Client: An arginine stands out in this site, on a strand among hydrophobic side chains. The target is a single-stranded DNA-binding protein from unclassified Bacillota: MLNRVILIGRLTQDPVLSYTQSGKAVAKFTLAVDKGIRDQSGRSQADFIDIVVWDKQAENVSNYVKKGHLTAVEGRLQVRSYETQDGQKRRAWEVVANRVVFLEKRGEGGYSRGPQPQEGAPEDADEDVGVEDLADEPPF

My starting minibinder has 83 residues: SEVERTATRLFKLAARYWLRARKLGTPRARRRMARLIRLMELVAQYEKGGYPDEYVLRLFRRIERRLRRVIRRVEAAEAAAAQ

Backbone model:
Amino acid sequence: MLNRVILIGRLTQDPVLSYTQSGKAVAKFTLAVDKGIRDQSGRSQADFIDIVVWDKQAENVSNYVKKGHLTAVEGRLQVRSYETQDGQKRRAWEVVANRVVFLEKRGEGGYSRGPQPQEGAPEDADEDVGVEDLADEPPF
Amino acid sequence: SEVERTATRLFKLAARYWLRARKLGTPRARRRMARLIRLMELVAQYEKGGYPDEYVLRLFRRIERRLRRVIRRVEAAEAAAAQ
């Protein structure tokens, strides 16, 4: 079975950190992911995707990631069923993060330094010019 | 672990250059964005595939070589666009 999600977007609010009864850390936040389209007023359209992060990574996210930060998330789509107080059955869709990566901002409205020189020197002379597509090779 | 640290580093590099390629907006840049996504998928697949760490790290080195080639092409396109 395959369930994999990769997202790049900005946090809509600071993460909310909480702990379960057993003491496991959980952090929740929402990513605004650009759809690549604009409305009539020229504003970007976004999807808002709920993210759940567990354990040590939850504490790291809550300590270092804030509203507006650009992040990449790799994880899986999860559906939770629950019941409202009036007895209605509901589903909630979320991404359970396997990896959250904090991307640096350049020239954004944050506290940042100006542009830095790129470390882009060629690696070495033995690098293959015709890079093979690893996706077609079996790992064995 | 070394596998987890390497996967995080490769994923971060690919994501950064995906964003940089997106700003270029050319058909060639879009093809490079697709390749960067594919490399991120491969990193995640092999990290979670249940393979021995030594095997995964060998695959990550191959993935990194391809990632660096795409990075150089994005950087060259950025330099050309700035002139």

Consultant: That is the target's Arg99. All structures and outcomes here are computed, with nothing measured in a lab. Each step is compared with the template, the best design so far.

Client: Is the binder's threonine 8 to asparagine predicted to make binding stronger or weaker?

Consultant: Neither; about equal. On helix 1, both small polar residues hydrogen-bond to the target's Arg99. The pose shifts, pairing the binder's Arg73 with the target's Asp126 and parting its Tyr51 from Phe140. The template stays.

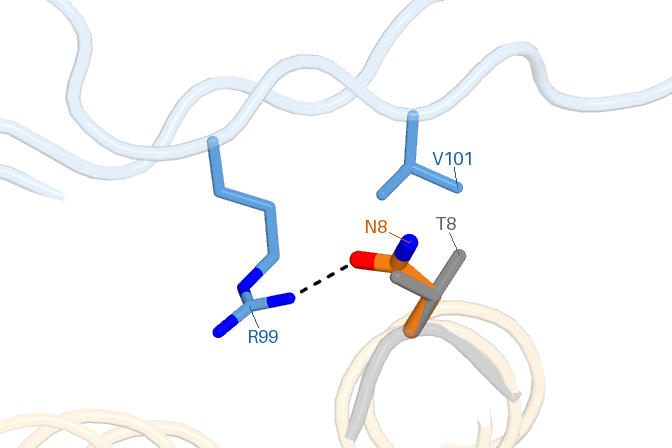
Threonine 8 to asparagine near Arg99 and Val101, with the old side chain gray, the new one orange and target residues blue. Only one of the repeated predictions is pictured each time, with dashes for its possible hydrogen bonds; the text follows the consensus of the predictions, so the two can differ.

Client: Should I prioritize arginine 66 to lysine?

Consultant: No particular reason; predicted binding is unchanged. This helix 3 residue keeps its packing on the target's Leu134 but loses its salt bridge to Asp133. The bridge may be dispensable, or offset by new contacts in the shifted pose.

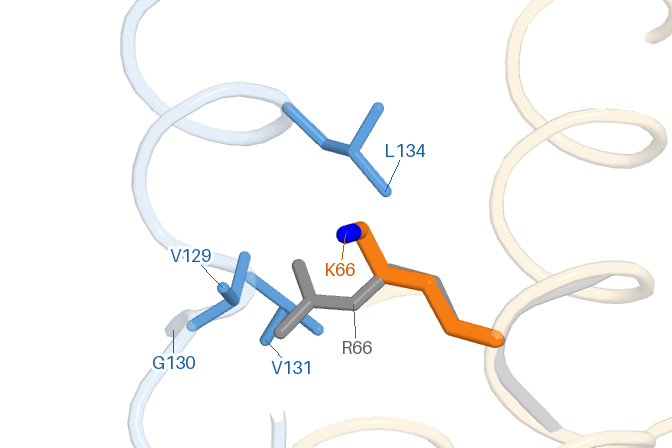
Arginine 66 to lysine, with the target's Val129, Gly130, Val131 and Leu134.

Client: Does arginine 22 to isoleucine, with alanine 79 to glutamate, give a stronger binder or a weaker one?

Consultant: A far weaker one, by prediction, with no reliable placement on the target. Arg22 on helix 1 forms a salt bridge with the target's Asp34, which isoleucine cannot do. Ala79 on helix 3 has no steady contact, so I suspect the lost bridge, though the edits aren't separated.

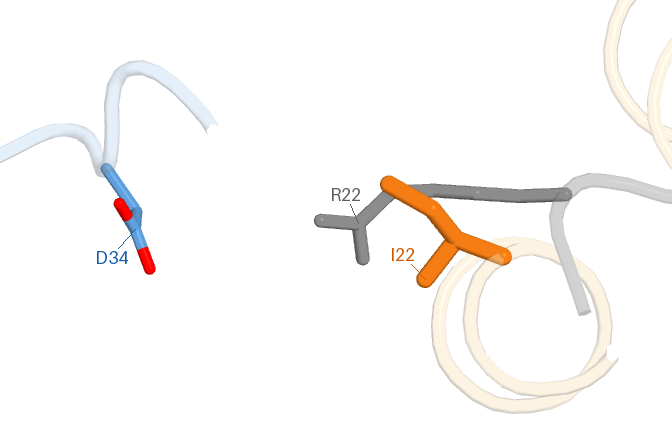
Arginine 22 to isoleucine, with the target's Asp34.

Client: My colleague thinks leucine 19 to valine, with glutamate 47 to arginine, binds more poorly. Is that true?

Consultant: Yes, predicted binding falls sharply, and the pose becomes uncertain. Leu19 on helix 1 rests on the target's Ile8 and Leu70, which valine may be too short to reach. Glu47 on helix 2 pairs with the target's Arg99, where arginine would bring repulsion. Either could be responsible.

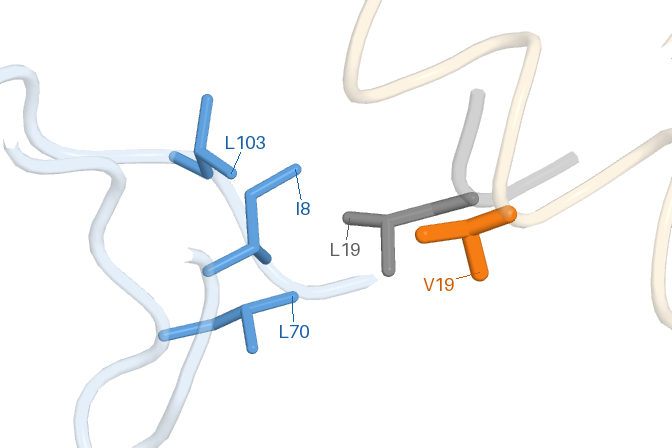
Leucine 19 to valine, overlaid on the earlier pose, with the target's Ile8, Leu70 and Leu103.

Client: Would you expect lysine 48 to threonine, with arginine 68 to histidine, to help?

Consultant: No, predicted engagement seems unaffected. At the end of helix 2, position 48 trades a hydrogen bond to the target's Asn98 for one to Arg4, plausibly an even exchange. Position 68 on helix 3 has no steady contact either way. The template is unchanged.

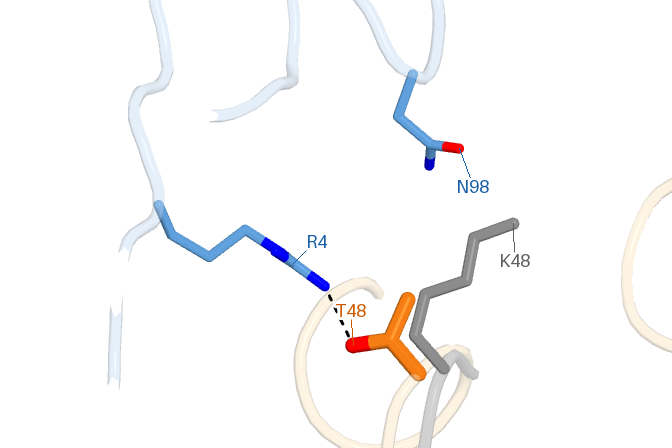
Lysine 48 to threonine, with the target's Arg4 and Asn98.

Client: Is the binder improved by tyrosine 55 to isoleucine and isoleucine 63 to phenylalanine?

Consultant: It appears not; the prediction is about level. On helix 3, Tyr55 lies against the target's Pro139 and Ile63 against Leu134. In the shifted pose, Ile55 only grazes the proline and Phe63 finds no steady partner, suggesting these contacts with the target's tail contribute little.

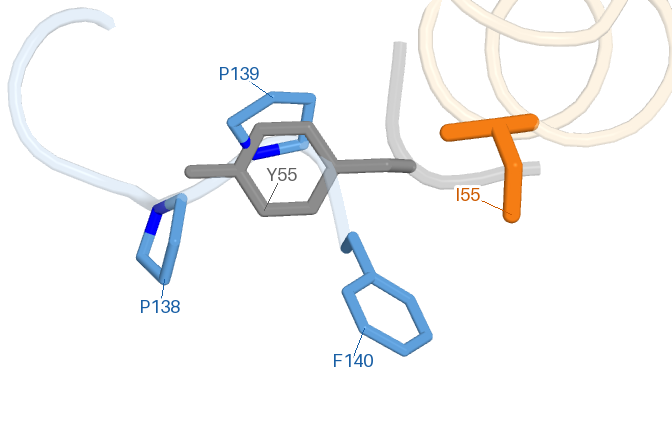
Tyrosine 55 to isoleucine, with the target's Pro138, Pro139 and Phe140.

Client: Stronger or weaker for threonine 8 to leucine, with arginine 68 to glutamate?

Consultant: Weaker, in the model. Leucine cannot keep the hydrogen bond to the target's Arg99, and only brushes it and Val101. Glu68 gains packing on the target's Tyr111. Asparagine keeps that bond at no cost, so position 8 may need a polar group, but Glu68 could share the blame.

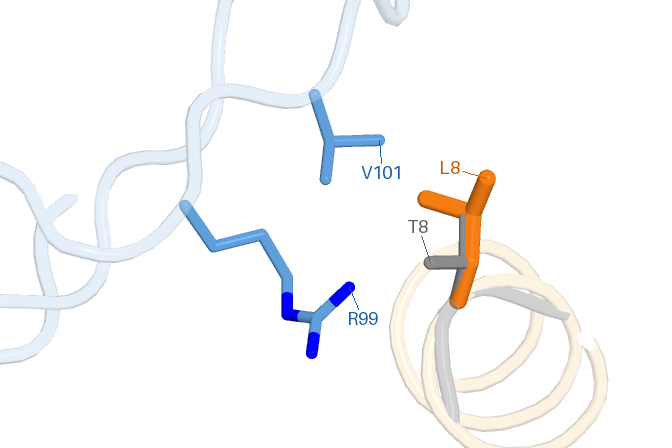
Threonine 8 to leucine, with the target's Arg99 and Val101.

Client: Does arginine 69 to leucine deserve priority?

Consultant: Not particularly; computed binding holds steady. Arg69 on helix 3 leans on the target's Val129, while leucine makes no lasting contact. That packing looks expendable, and the template stays.

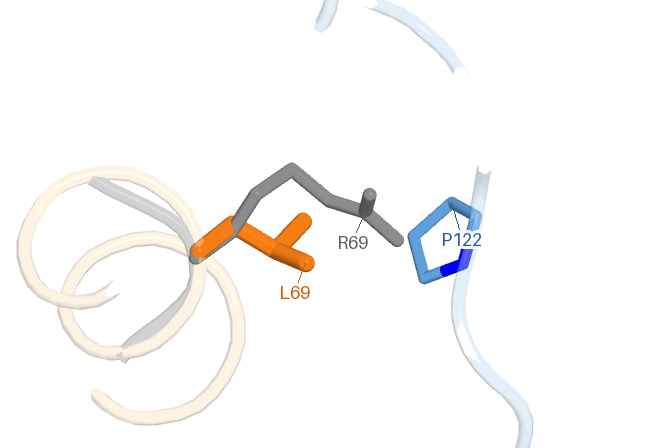
Arginine 69 to leucine, with the target's Pro122.

Client: Which describes arginine 16 to leucine plus methionine 40 to phenylalanine, a stronger binder or a weaker one?

Consultant: Neither; it is predicted to bind equivalently. On helix 1, Leu16 settles against the target's Leu103, which arginine hardly reaches. On helix 2, Phe40 packs against the target's Ile6 as methionine does. The binder's Ala44 leaves Glu74 as the pose shifts, so gains and losses may cancel.

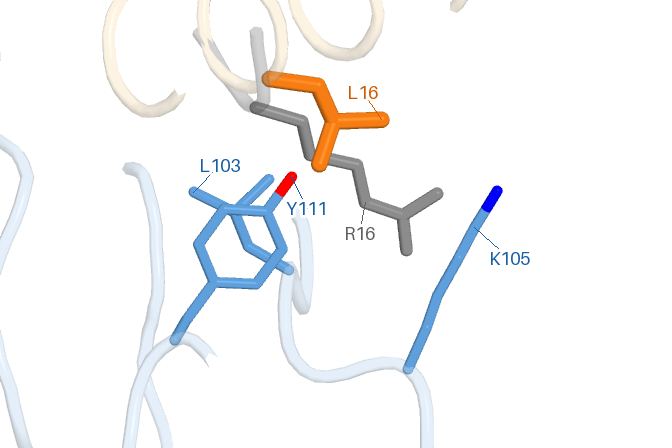
Arginine 16 to leucine, with the target's Leu103, Lys105 and Tyr111.

Client: My colleague expects glutamate 75 to glutamine to weaken binding. Do you agree?

Consultant: No, modelled binding is comparable. Glu75 on helix 3 only skims the target's Gln118, and glutamine has no steady contact, so the charge probably matters little. We still have the starting template.

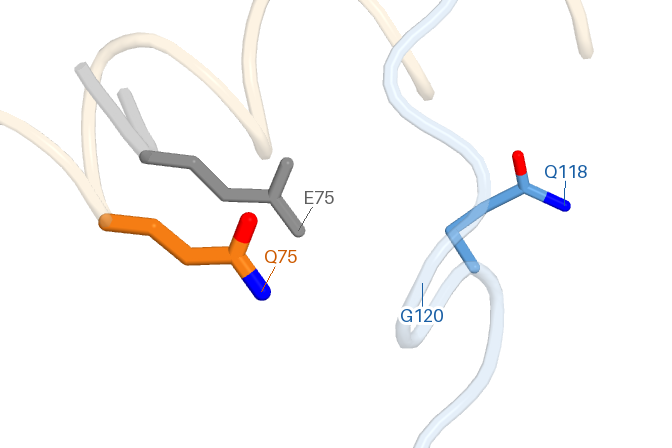
Glutamate 75 to glutamine, with the target's Gln118 and Gly120.

Client: Should alanine 44 to arginine, with tyrosine 51 to tryptophan, help engagement?

Consultant: No, it is predicted to hinder it badly, leaving no dependable pose. Ala44 on helix 2 sits against the target's Glu74, near Arg4 and Arg99, where a long positive side chain could crowd and repel. Tyr51, in a loop, touches the target's Phe140, but other variants lose that contact harmlessly. I suspect Arg44, without being able to clear Trp51.

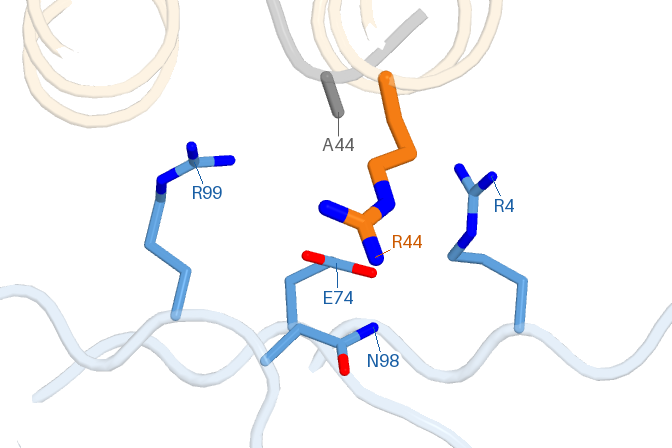
Alanine 44 to arginine, with the target's Arg4, Glu74, Asn98 and Arg99.

Client: Is phenylalanine 11 to tyrosine an improvement?

Consultant: It appears not; predicted binding worsens, and the placement is uncertain. Phe11 on helix 1 nestles among the target's Ile6, Ala72, Glu74, Arg99 and Val101. Tyrosine adds only a hydroxyl, so I infer that this pocket lacks the room or a hydrogen-bond partner for it.

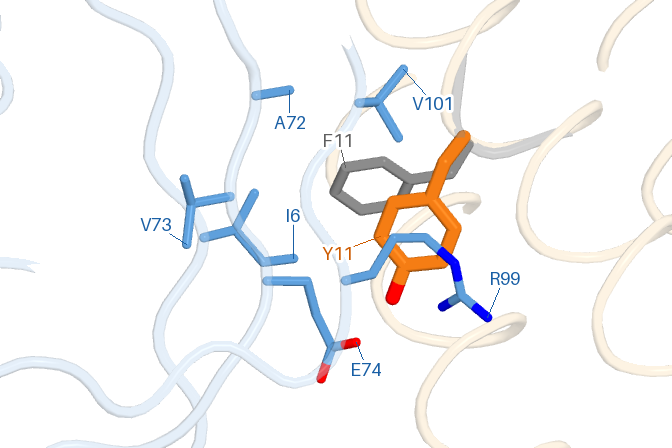
Phenylalanine 11 to tyrosine, overlaid on the earlier pose, with the target's Ile6, Ala72, Val73, Glu74, Arg99 and Val101.

Client: Pick the word for lysine 48 to glutamate: stronger or weaker?

Consultant: Stronger, as predicted. Glu48 keeps the hydrogen bond to the target's Asn98 and adds a salt bridge to Arg4, apparently outweighing the like charge of nearby Glu74. The threonine variant reaches Arg4 without a gain, which suggests that the negative charge matters. This becomes the template.

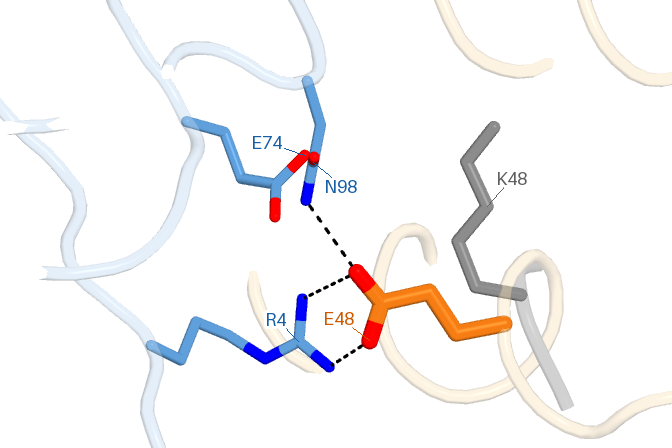
Lysine 48 to glutamate, with the target's Arg4, Glu74 and Asn98.

Client: Should I prioritize lysine 12 to isoleucine, with arginine 69 to leucine?

Consultant: No, deprioritize it; predicted binding falls steeply. Lys12 on helix 1 packs on the target's Val101, which the shorter, branched isoleucine scarcely meets. The pose moves, separating the binder's Ala15 from Leu103, Leu19 from Ile8 and Arg22 from Asp34. Position 69 has no steady contact either way, and its edit alone is neutral on the earlier template, so Ile12 is the likely cause.

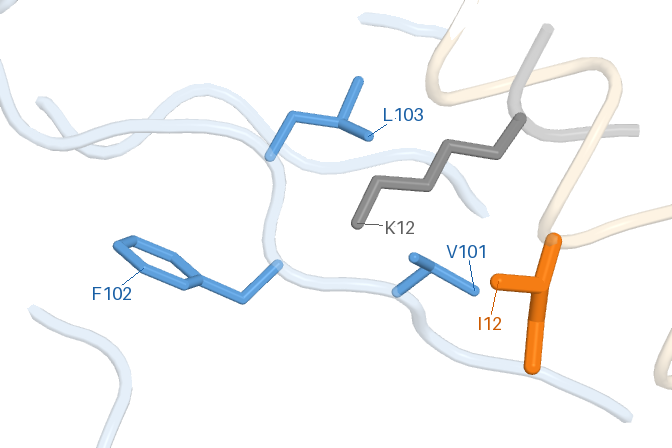
Lysine 12 to isoleucine, with the target's Val101, Phe102 and Leu103.

Client: Is threonine 8 to asparagine, with leucine 39 to asparagine, a stronger binder or a weaker one?

Consultant: A stronger one, the model says. Asn8 keeps the hydrogen bond to the target's Arg99 and adds packing on Val101. Position 39 on helix 2 has no steady contact before or after. Asn8 alone is neutral on the starting design, so neither edit can take sole credit. Both enter the template.

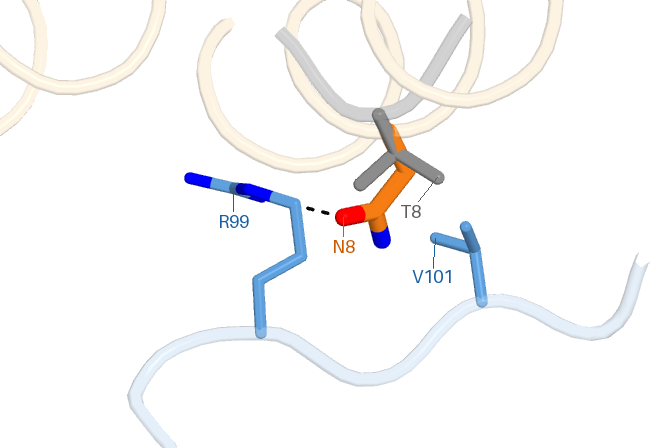
Threonine 8 to asparagine, with the target's Arg99 and Val101.

Client: My colleague thinks arginine 16 to isoleucine, with leucine 36 to glutamine, binds more poorly. Your opinion?

Consultant: No, it is predicted to bind more strongly. In the template, Arg16 packs on the target's Leu103 and hydrogen-bonds to its backbone; Ile16 instead lies against Tyr111. Position 36 on helix 2 has no steady contact either way. The aromatic ring may suit isoleucine, but the leucine variant at 16 shows no gain, so hydrophobicity alone is no explanation, and Gln36 may contribute. Both edits are kept.

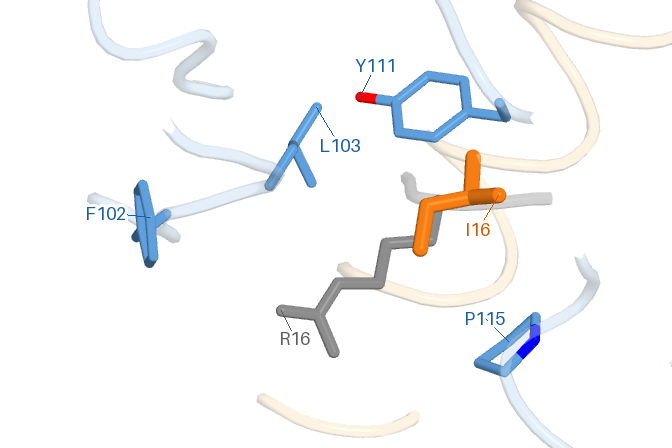
Arginine 16 to isoleucine, with the target's Phe102, Leu103, Tyr111 and Pro115.

Client: Which design is best overall?

Consultant: That last one, with Asn8, Ile16, Gln36, Asn39 and Glu48. It has a confidently modelled interface and far better predicted binding than the start: SEVERTANRLFKLAAIYWLRARKLGTPRARRRMARQIRNMELVAQYEEGGYPDEYVLRLFRRIERRLRRVIRRVEAAEAAAAQ

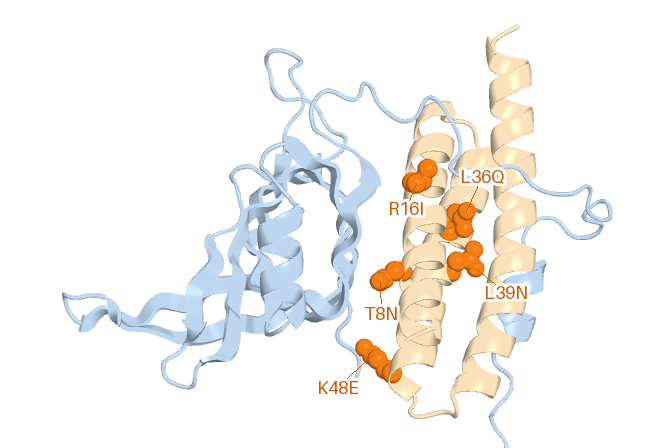
The final complex, with the target pale blue, the binder pale orange and the changed side chains as orange spheres.

Client: So what does this target want from a binder?

Consultant: The predictions favor a helix 1 fitted against the target's hydrophobic strands: phenylalanine at 11 in the pocket by Ala72 and Val101, lysine at 12 reaching Val101 and Leu103, and Trp18 and Leu19 on Ile8. Ile16 against the target's Tyr111 is a less certain preference.

Around that core, they favor a small polar residue at 8 for the target's Arg99, arginine at 22 for Asp34, and glutamates at 47 and 48 for Arg99 and Arg4. Polar residues at 36 and 39 accompany gains that their contacts don't explain, while helix 3's contacts with the tail look tolerant of change.

They argue against tyrosine at 11 and probably isoleucine at 12. From paired edits only, they also caution against leucine at 8, shortening Leu19, removing Arg22's charge, and arginine at 44 or 47.